Side-chain replacements in a minibinder against a bacterial M23 peptidase domain

The starting design was a 65-residue minibinder modelled against a bacterial peptidase M23 domain-containing protein. All structures and outcomes here were computed, and experiments might show different effects on binding.

Target sequence: MDGRPQYPLTRTESIACGHWDKNSQDYPYFGAPRSRNTRNHAGVDIYPAGGAGSPVKALADGVILKIAPFYTRANGEVTYGVLVDHADFVANYAELEKPEITVSAAIKQGEAIGRVSGTRQLHFELYTKGTTDWLQWYGKQPDNLLDPTDMLVKLLYPNAASPGKSDGMAAESYSKTPAN

Starting design: MTAKELRKKLKELEEDYKKGKLYDLNHPGSGNKQVEVTEANKKESEEDIKNAKKAVEELEKAEKQ

Structure prediction before any mutation:
Amino acid sequence: MDGRPQYPLTRTESIACGHWDKNSQDYPYFGAPRSRNTRNHAGVDIYPAGGAGSPVKALADGVILKIAPFYTRANGEVTYGVLVDHADFVANYAELEKPEITVSAAIKQGEAIGRVSGTRQLHFELYTKGTTDWLQWYGKQPDNLLDPTDMLVKLLYPNAASPGKSDGMAAESYSKTPAN
Amino acid sequence: MTAKELRKKLKELEEDYKKGKLYDLNHPGSGNKQVEVTEANKKESEEDIKNAKKAVEELEKAEKQ
Repeated sequence: MDGRPQYPLTRTESIACGHWDKNSQDYPYFGAPRSRNTRNHAGVDIYPAGGAGSPVKALADGVILKIAPFYTRANGEVTYGVLVDHADFVANYAELEKPEITVSAAIKQGEAIGRVSGTRQLHFELYTKGTTDWLQWYGKQPDNLLDPTDMLVKLLYPNAASPGKSDGMAAESYSKTPAN
Repeated sequence: MTAKELRKKLKELEEDYKKGKLYDLNHPGSGNKQVEVTEANKKESEEDIKNAKKAVEELEKAEKQ
């Protein structure tokens, strides 16, 4: 590994980077409205081609800070979040099946954190260095909450130009807000 | 948004909850789409309302400083 972060899923659909698809009724993008506009989406939703059970891998080396229930689905499935200290940033990998890893464990880039739950998506949140817990966004964006979109786009499409420019196949195969 | 604006939206959410209208908390498809009413969804909606109330109080305190 050359030390650069790697994309946490093996593959994803174009609507996973919600900043690209503000017309999507799925509202996967950072800041999208939730709960009758009382809450905003604190991360982005990424859809692995394999759906539920798809492995989720660490972007970089890190230390597991927290493992806890994230929310419970209508059918009763409890989904989990895993908060990882990656030194230069902190990330929440959420909407997972119950993970088998443990808090305080060291984890290497590319190692399994867990698997996507029945929601069939990874909910990914990004926080500034020093963060110790994930947050919810009611009314005011927390100061340490960051938009993960550009990081994930670069990891998913490393040869793509600035936002809005097609890399050929990928841009034509998914919904993306044109720069022009 | 201001604490007053958030409190107004929270009141609307609470009124909808009383009528049995629940909203998607974490799923794509907008937080404004209604979801199936189940015991799990009721519990999640109650927790969301509780957290929103706490957030309003914190925002009010911040605005008074």

The binder's first helix lay along the target's Ser35 to Thr38, and its central loop reached the target's Gln25, Asp26 and Gln121. Its second helix ran from the target's Tyr71 and Ala74 to Tyr138, with the binder's Asp48 forming a salt bridge to the target's Arg39.

Round 1 made Lys9→Arg, Leu10→Tyr and Leu13→Met in the first helix, and the variant ranked lower than the start. Met13 kept leucine's contacts, but Arg9 gave up lysine's packing against the target's Asn37, and Tyr10 only grazed the surface. The binder's N-terminus also lost hold of the target's Gly139.

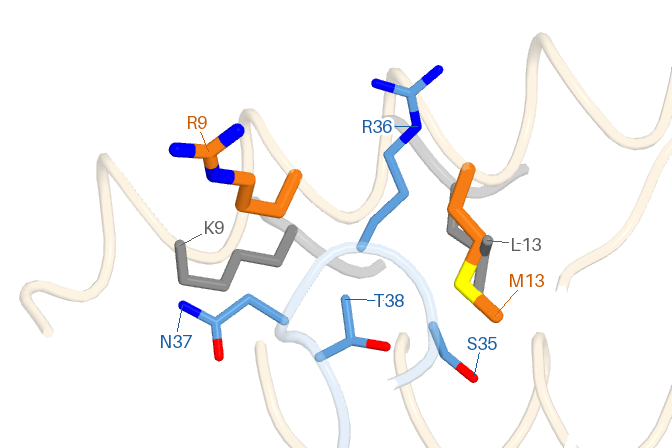
Leu13→Met and Lys9→Arg near the target's Ser35 to Thr38, with old side chains gray, new ones orange and target residues blue. The close-ups each come from a single predicted structure, whose polar contacts are dashed; some don't hold up in repeat predictions, and the text doesn't count them.

Round 2 tried Leu6→Lys alone, giving a better predicted binder that became the best design so far. Leucine had rested on the target's Thr38 and Tyr138. Lysine instead hydrogen-bonded to the backbone of the target's Asn37, and the binder's Met1 moved from Gly139 to that same residue. A long side chain ending in a hydrogen-bond donor apparently suited this edge.

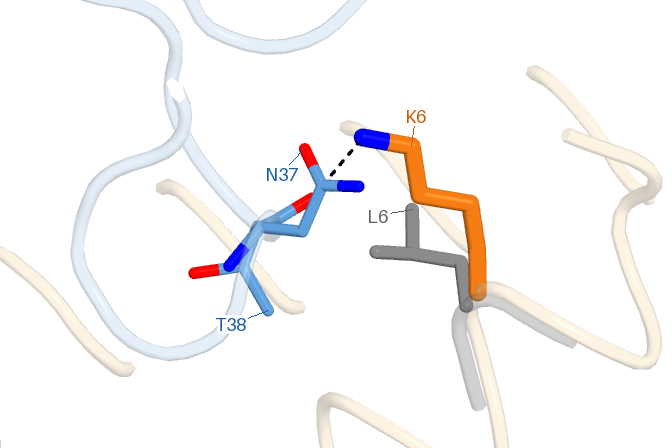
Leu6→Lys by the target's Asn37 and Thr38, with the old binder laid onto the new pose.

In round 3, Leu13→His, Leu25→Thr and His27→Gly together ranked higher, and all were carried forward. His13 lay against the target's Ser35 and Arg36, where leucine had covered Ser35 and Thr38. In the loop, Thr25 made a backbone hydrogen bond to the target's Arg39, while Gly27 lost histidine's backbone bond to Tyr71. Smaller residues may have let the loop settle, though no replacement could be credited separately.

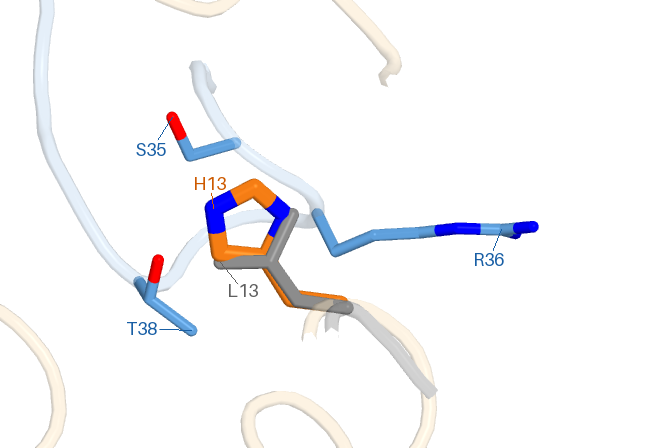
Leu13→His beside the target's Ser35, Arg36 and Thr38.

Round 4 combined Leu10→Lys, Asp16→Glu and Glu44→Ala, and ranked far lower than the best design so far. The complex could not be modelled reliably. Alanine could not supply the side-chain hydrogen bond from Glu44 to the target's Thr72, and lengthening Asp16 may have disturbed its salt bridge with the target's Arg36.

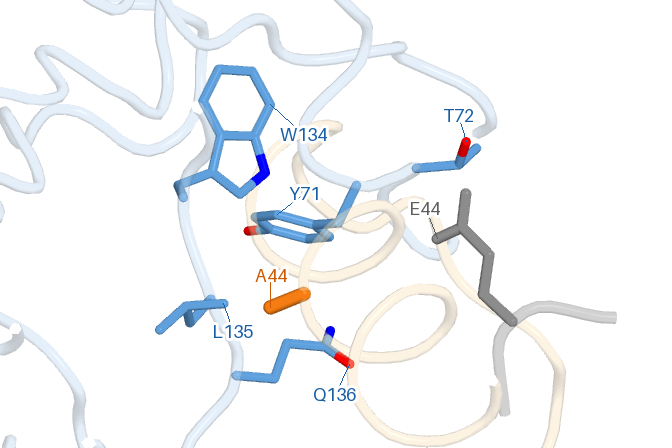
Glu44→Ala near the target's Tyr71 and Thr72, with the variant laid onto the earlier pose.

Lys9→Leu, Glu44→Arg and Asp48→Tyr made round 5 a much poorer predicted binder, with no dependable placement on the target. Asp48 had paired with the target's Arg39 and hydrogen-bonded to Ser35 and Tyr138. A bulky, neutral ring was probably a poor substitute for that compact carboxylate, although the charge reversal at position 44 could also have contributed.

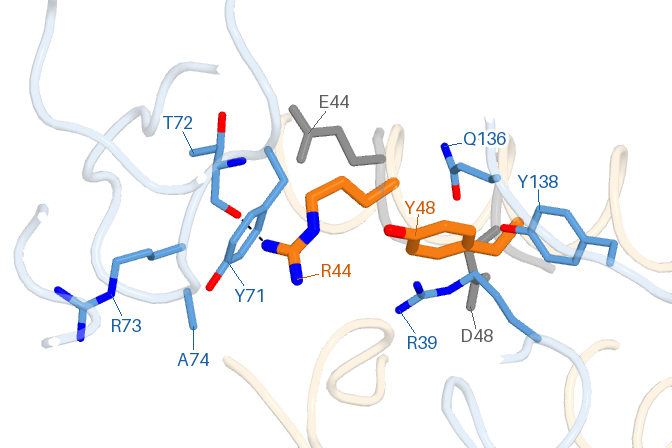
Asp48→Tyr and Glu44→Arg near the target's Arg39, Tyr71, Thr72 and Tyr138.

Round 6 introduced Asp24→Glu, Thr25→Tyr and Asn41→Asp, and the design ranked far lower. Its position on the target was uncertain. The original residues had met the target's Arg34 and Ser35, Arg39, and Ala74, respectively. Crowding of the loop by tyrosine was one possible cause, but there were no trustworthy new contacts to check.

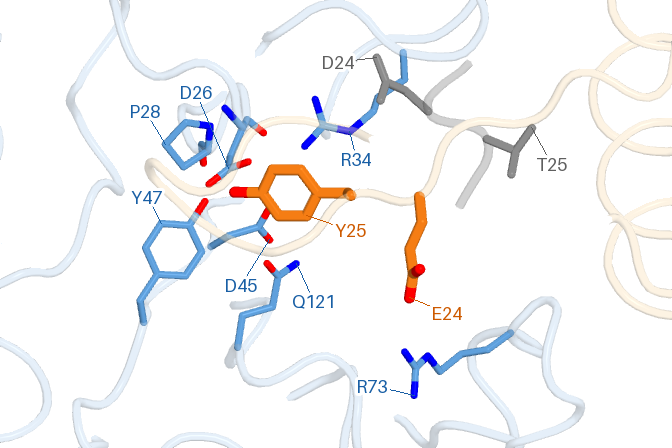
Thr25→Tyr and Asp24→Glu near the target's Asp26, Arg34 and Gln121, with the variant laid onto the earlier pose.

With Asp16→Leu, Asn41→Ser and Glu44→Asp, round 7 produced a poorer predicted binder. Leucine removed the salt bridge to the target's Arg36. In the second helix, Ser41 only brushed the target's Ala74, and Asp44 kept its bond to the backbone of Thr72 but no longer packed against that residue. The shorter side chains seemed to lack reach.

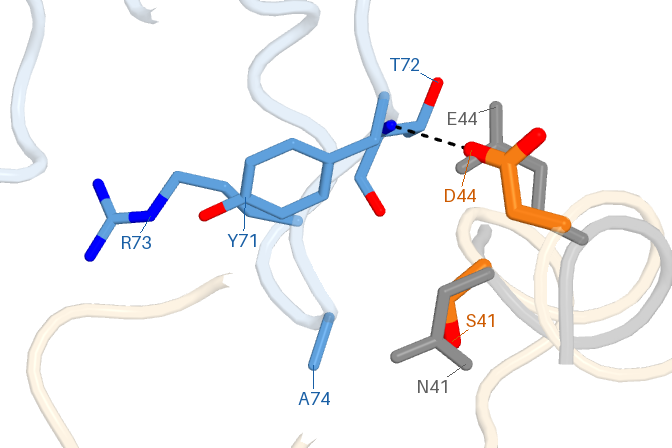
Glu44→Asp and Asn41→Ser facing the target's Tyr71 to Ala74.

Round 8 brought Asp24→Glu, Glu44→Gln and Ser45→Ala. This variant ranked higher and became the best design so far. The binder shifted, and position 24, on its first strand, left the target's Arg34 and Ser35. The longer glutamate lay against the target's Tyr71 and Arg73, hydrogen-bonding to Tyr71 and the Ala74 backbone, while the binder's Asn26 gained bonds to Arg73 and Arg120. Gln44 retained most of glutamate's contacts without its charge, and position 45 still made no lasting contact. The extra reach of Glu24 was a plausible contributor, though it had not sufficed with round 6's companions.

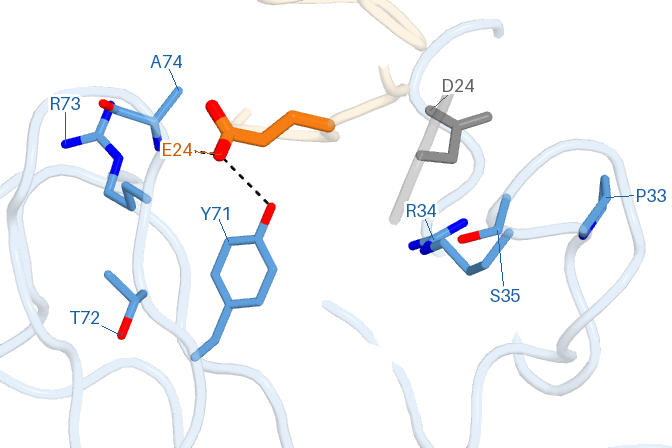
Asp24→Glu among the target's Arg34, Ser35, Tyr71, Arg73 and Ala74.

Round 9 tested Glu24→Ile, Asn26→Thr and Thr38→Leu, which ranked far lower. No convincing complex emerged. Isoleucine and leucine lacked the polar groups with which the binder's Glu24 and Thr38 could bond to the backbone of the target's Ala74, and threonine at position 26 may have fallen short of the target's Arg73.

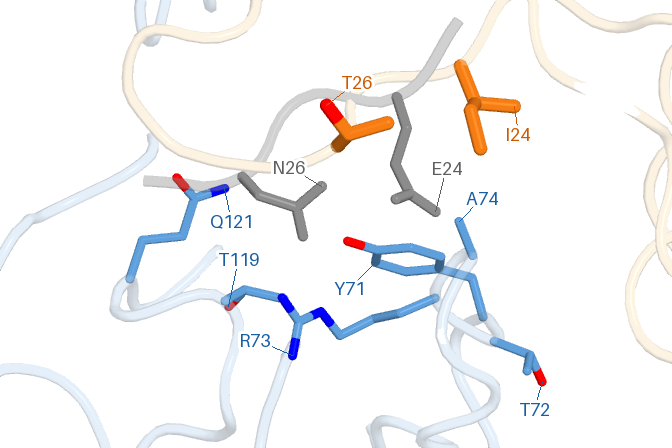
Glu24→Ile and Asn26→Thr near the target's Tyr71, Arg73 and Thr119.

The loop replacements of round 10, Thr25→Met, Gly29→Val and Asn32→Leu, yielded a poorer predicted binder. Met25 gained packing on the target's Gln121, and Leu32 on Tyr27 and Arg34. However, the binder's residues 29 to 32 lost their backbone hydrogen bonds to the target's Asp26 and Gln25. The added hydrophobic contact apparently did not repay that loss, and valine may have resisted a conformation open to glycine.

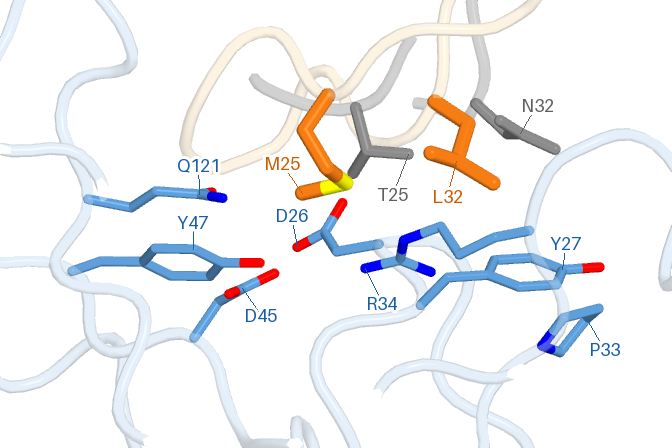
Thr25→Met and Asn32→Leu near the target's Asp26, Tyr27, Arg34 and Gln121.

In round 11 the replacements were Thr25→Pro, Asn32→Leu and Ala52→Leu, and the result ranked far lower. The model could not place the binder with confidence. Proline may have constrained the loop, Leu32 may have disturbed the backbone pairing with the target's Gln25, and Leu52 added bulk where alanine had already met the target's Tyr138.

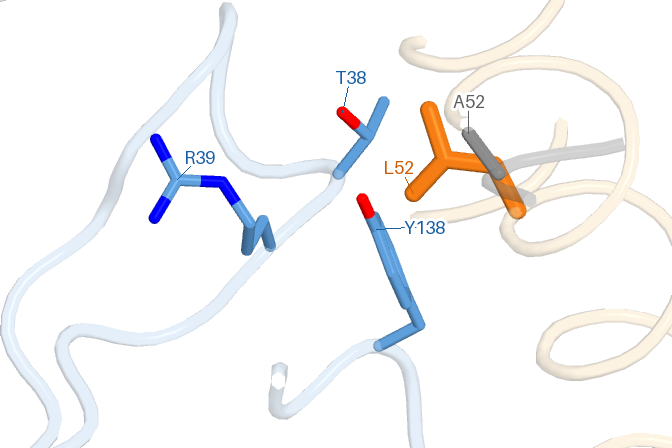
Ala52→Leu beside the target's Thr38, Arg39 and Tyr138.

Round 12, with Leu10→Ala, Gly27→Ala and Pro28→His, gave a far poorer predicted binder. Position 10 stayed peripheral, but the binder shifted. Gly27 had made backbone hydrogen bonds to the target's Thr119 and Gln121, while Pro28 had rested on Tyr47 and bonded through its backbone to Arg120. Their replacements kept none of these, suggesting that the glycine and proline shaped a closely fitting turn.

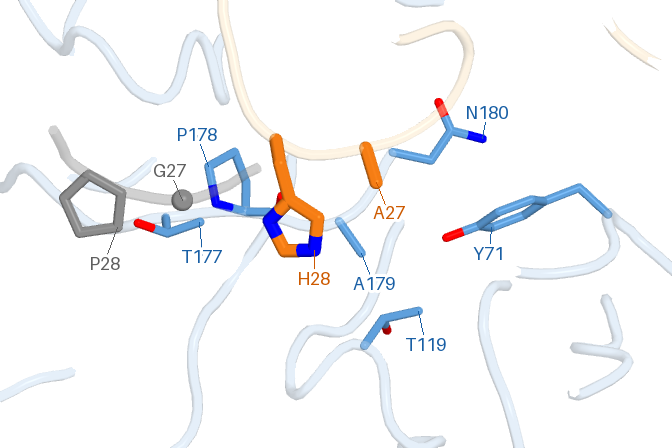
Pro28→His and Gly27→Ala near the target's Tyr71 and Thr119, with the old binder laid onto the new pose.

Ala40→Ser, alone in round 13, ranked about level with the best design so far and was not kept. Both residues merely skimmed the target's Thr72 to Ala74 and Gly76, and the added hydroxyl found no partner there.

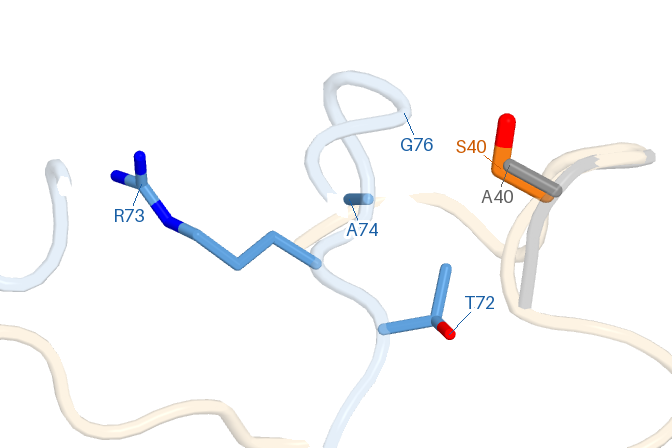
Ala40→Ser near the target's Thr72, Arg73, Ala74 and Gly76.

Round 14 made Glu12→Asp, Tyr23→Gln and Asn26→Glu, and ranked far lower. Asp12 and Glu26 formed salt bridges with the target's Arg36 and Arg39, respectively, and Gln23 traded tyrosine's packing on Arg36 for bonds to the target's backbone. Yet Glu26 also sat close to the target's acidic Asp45 and Glu95, and the loop lost its bonds to Thr119 and Arg120. Repulsion and a displaced loop may have outweighed the new pairings.

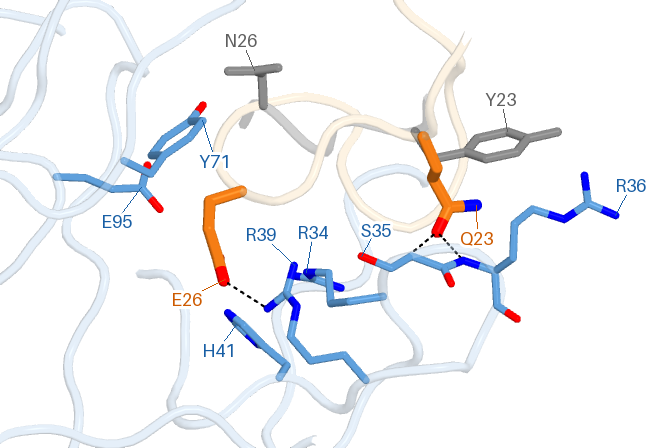
Asn26→Glu and Tyr23→Gln near the target's Ser35, Arg36, Arg39 and Glu95, with the old binder laid onto the new pose.

Round 15 tried Asn26→Arg alone, which left the ranking essentially unchanged and was not adopted. Arginine formed a salt bridge with the target's Glu95 but approached the like-charged Arg39 and gave up asparagine's bonds to Arg73 and Arg120. With both charges present on the target here, gains and costs seemed to cancel.

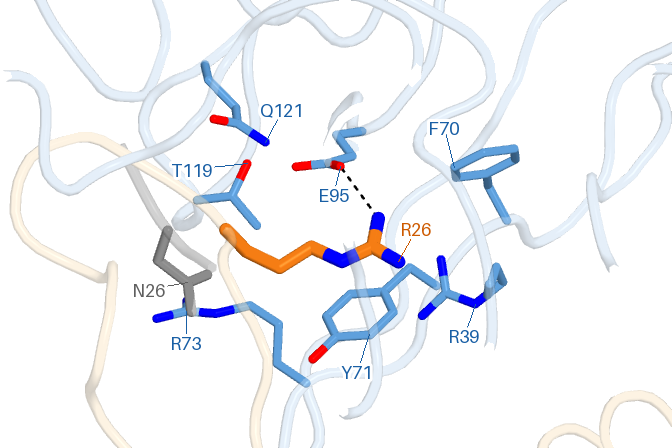
Asn26→Arg among the target's Arg39, Tyr71, Glu95 and Thr119.

Ala55→His, in round 16, made a poorer predicted binder. Histidine kept alanine's contact with the target's Tyr138 and added Gly139, but the binder's Met1, His13 and Asn26 each lost a contact elsewhere. The larger side chain may have nudged the whole binder out of position.

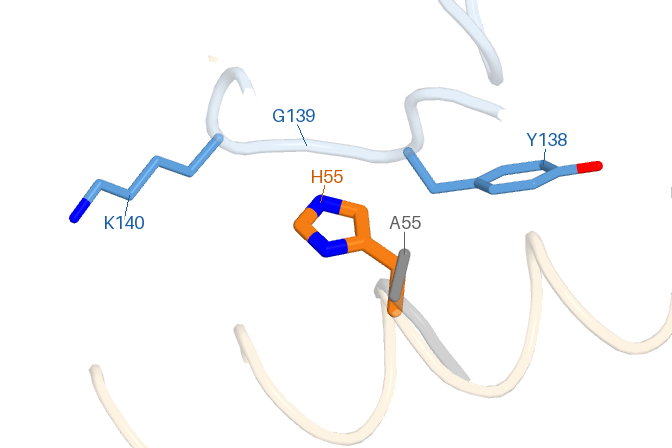
Ala55→His beside the target's Tyr138, Gly139 and Lys140.

Round 17 combined Glu12→Asp, Glu36→Arg and Asn41→Val, and the variant ranked far lower. Val41 touched the target's Ala74 as asparagine had, and the other positions remained marginal. The binder nevertheless shifted, and its loop lost bonds to the target's Arg73, Thr119 and Arg120. The local contacts did not explain that movement.

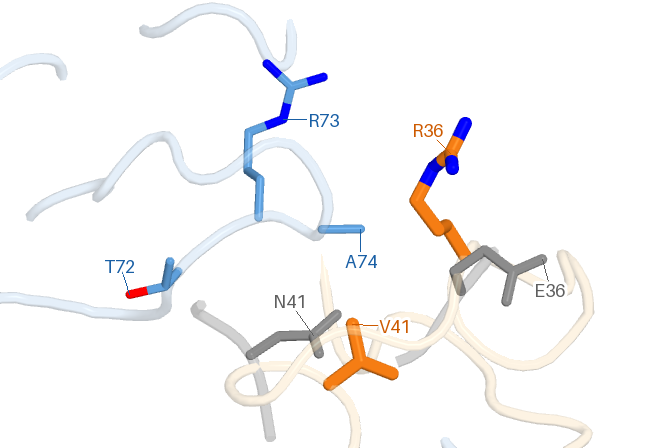
Asn41→Val and Glu36→Arg near the target's Thr72, Arg73 and Ala74.

In round 18, Asn41→Gln alone ranked lower. Asparagine had simply rested on the target's Ala74, whereas glutamine also hydrogen-bonded to Tyr71 and the Thr72 backbone. Meanwhile the binder's Glu24 lost its packing on Tyr71 and its bond to Ala74, and Asn26 lost its bond to Arg73. The longer amide appeared to compete for a surface already occupied.

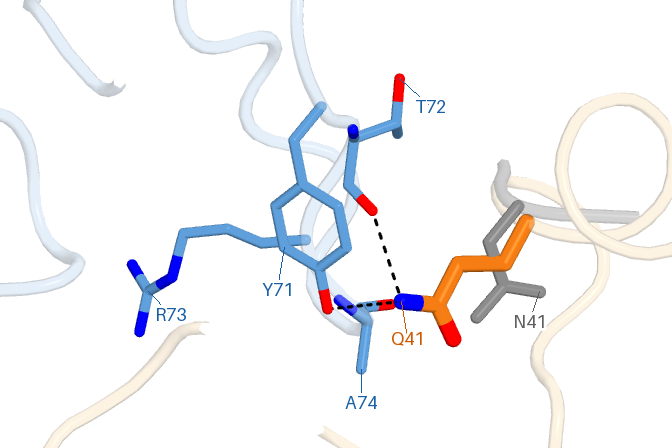
Asn41→Gln against the target's Tyr71 to Ala74.

The best design overall was that of round 8, carrying Leu6→Lys, Leu13→His, Asp24→Glu, Leu25→Thr, His27→Gly, Glu44→Gln and Ser45→Ala. It was a far better predicted binder than the start, with a confidently modelled interface.

Final design: MTAKEKRKKLKEHEEDYKKGKLYETNGPGSGNKQVEVTEANKKQAEEDIKNAKKAVEELEKAEKQ

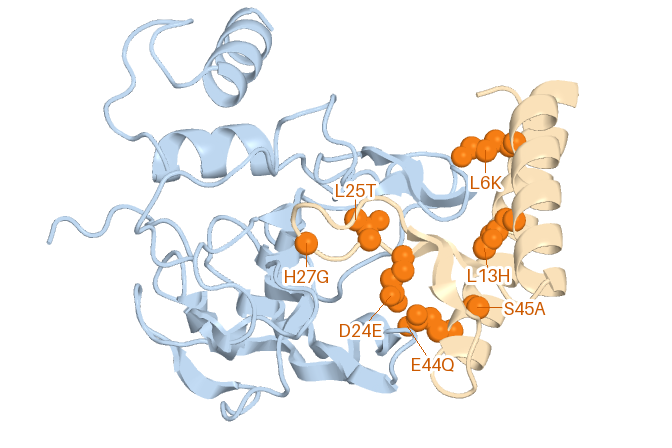
The final complex, with the target pale blue, the binder pale orange and side chains that differ from the start as orange spheres.

Against this target, the predictions favored well-placed polar groups over added bulk, although many preferences came from combined replacements. Along the target's Ser35 to Thr38, they favored a long donor at binder position 6, the only gain from a lone replacement, together with His13, an acidic Asp16 and an aromatic Tyr23. At the target's Tyr71 to Ala74, they favored the reach of the binder's Glu24 and Gln44, the hydroxyl of its Thr38 and the modest size of Asn41. The binder's Asp48 supplied a compact negative charge for the target's Arg39, with small Ala52 and Ala55 against the target's Tyr138.

In the binder's loop, the predictions favored Gly27, Pro28, Gly29 and Asn32, in a stretch whose backbone bonded to the target's Gln25, Asp26 and Thr119 to Gln121, while position 26 accepted asparagine or arginine. They argued against bulky or hydrophobic additions to this loop, an acid near the target's Asp45 and Glu95, and longer side chains at binder positions 41 and 55, whose new contacts came at the expense of existing ones.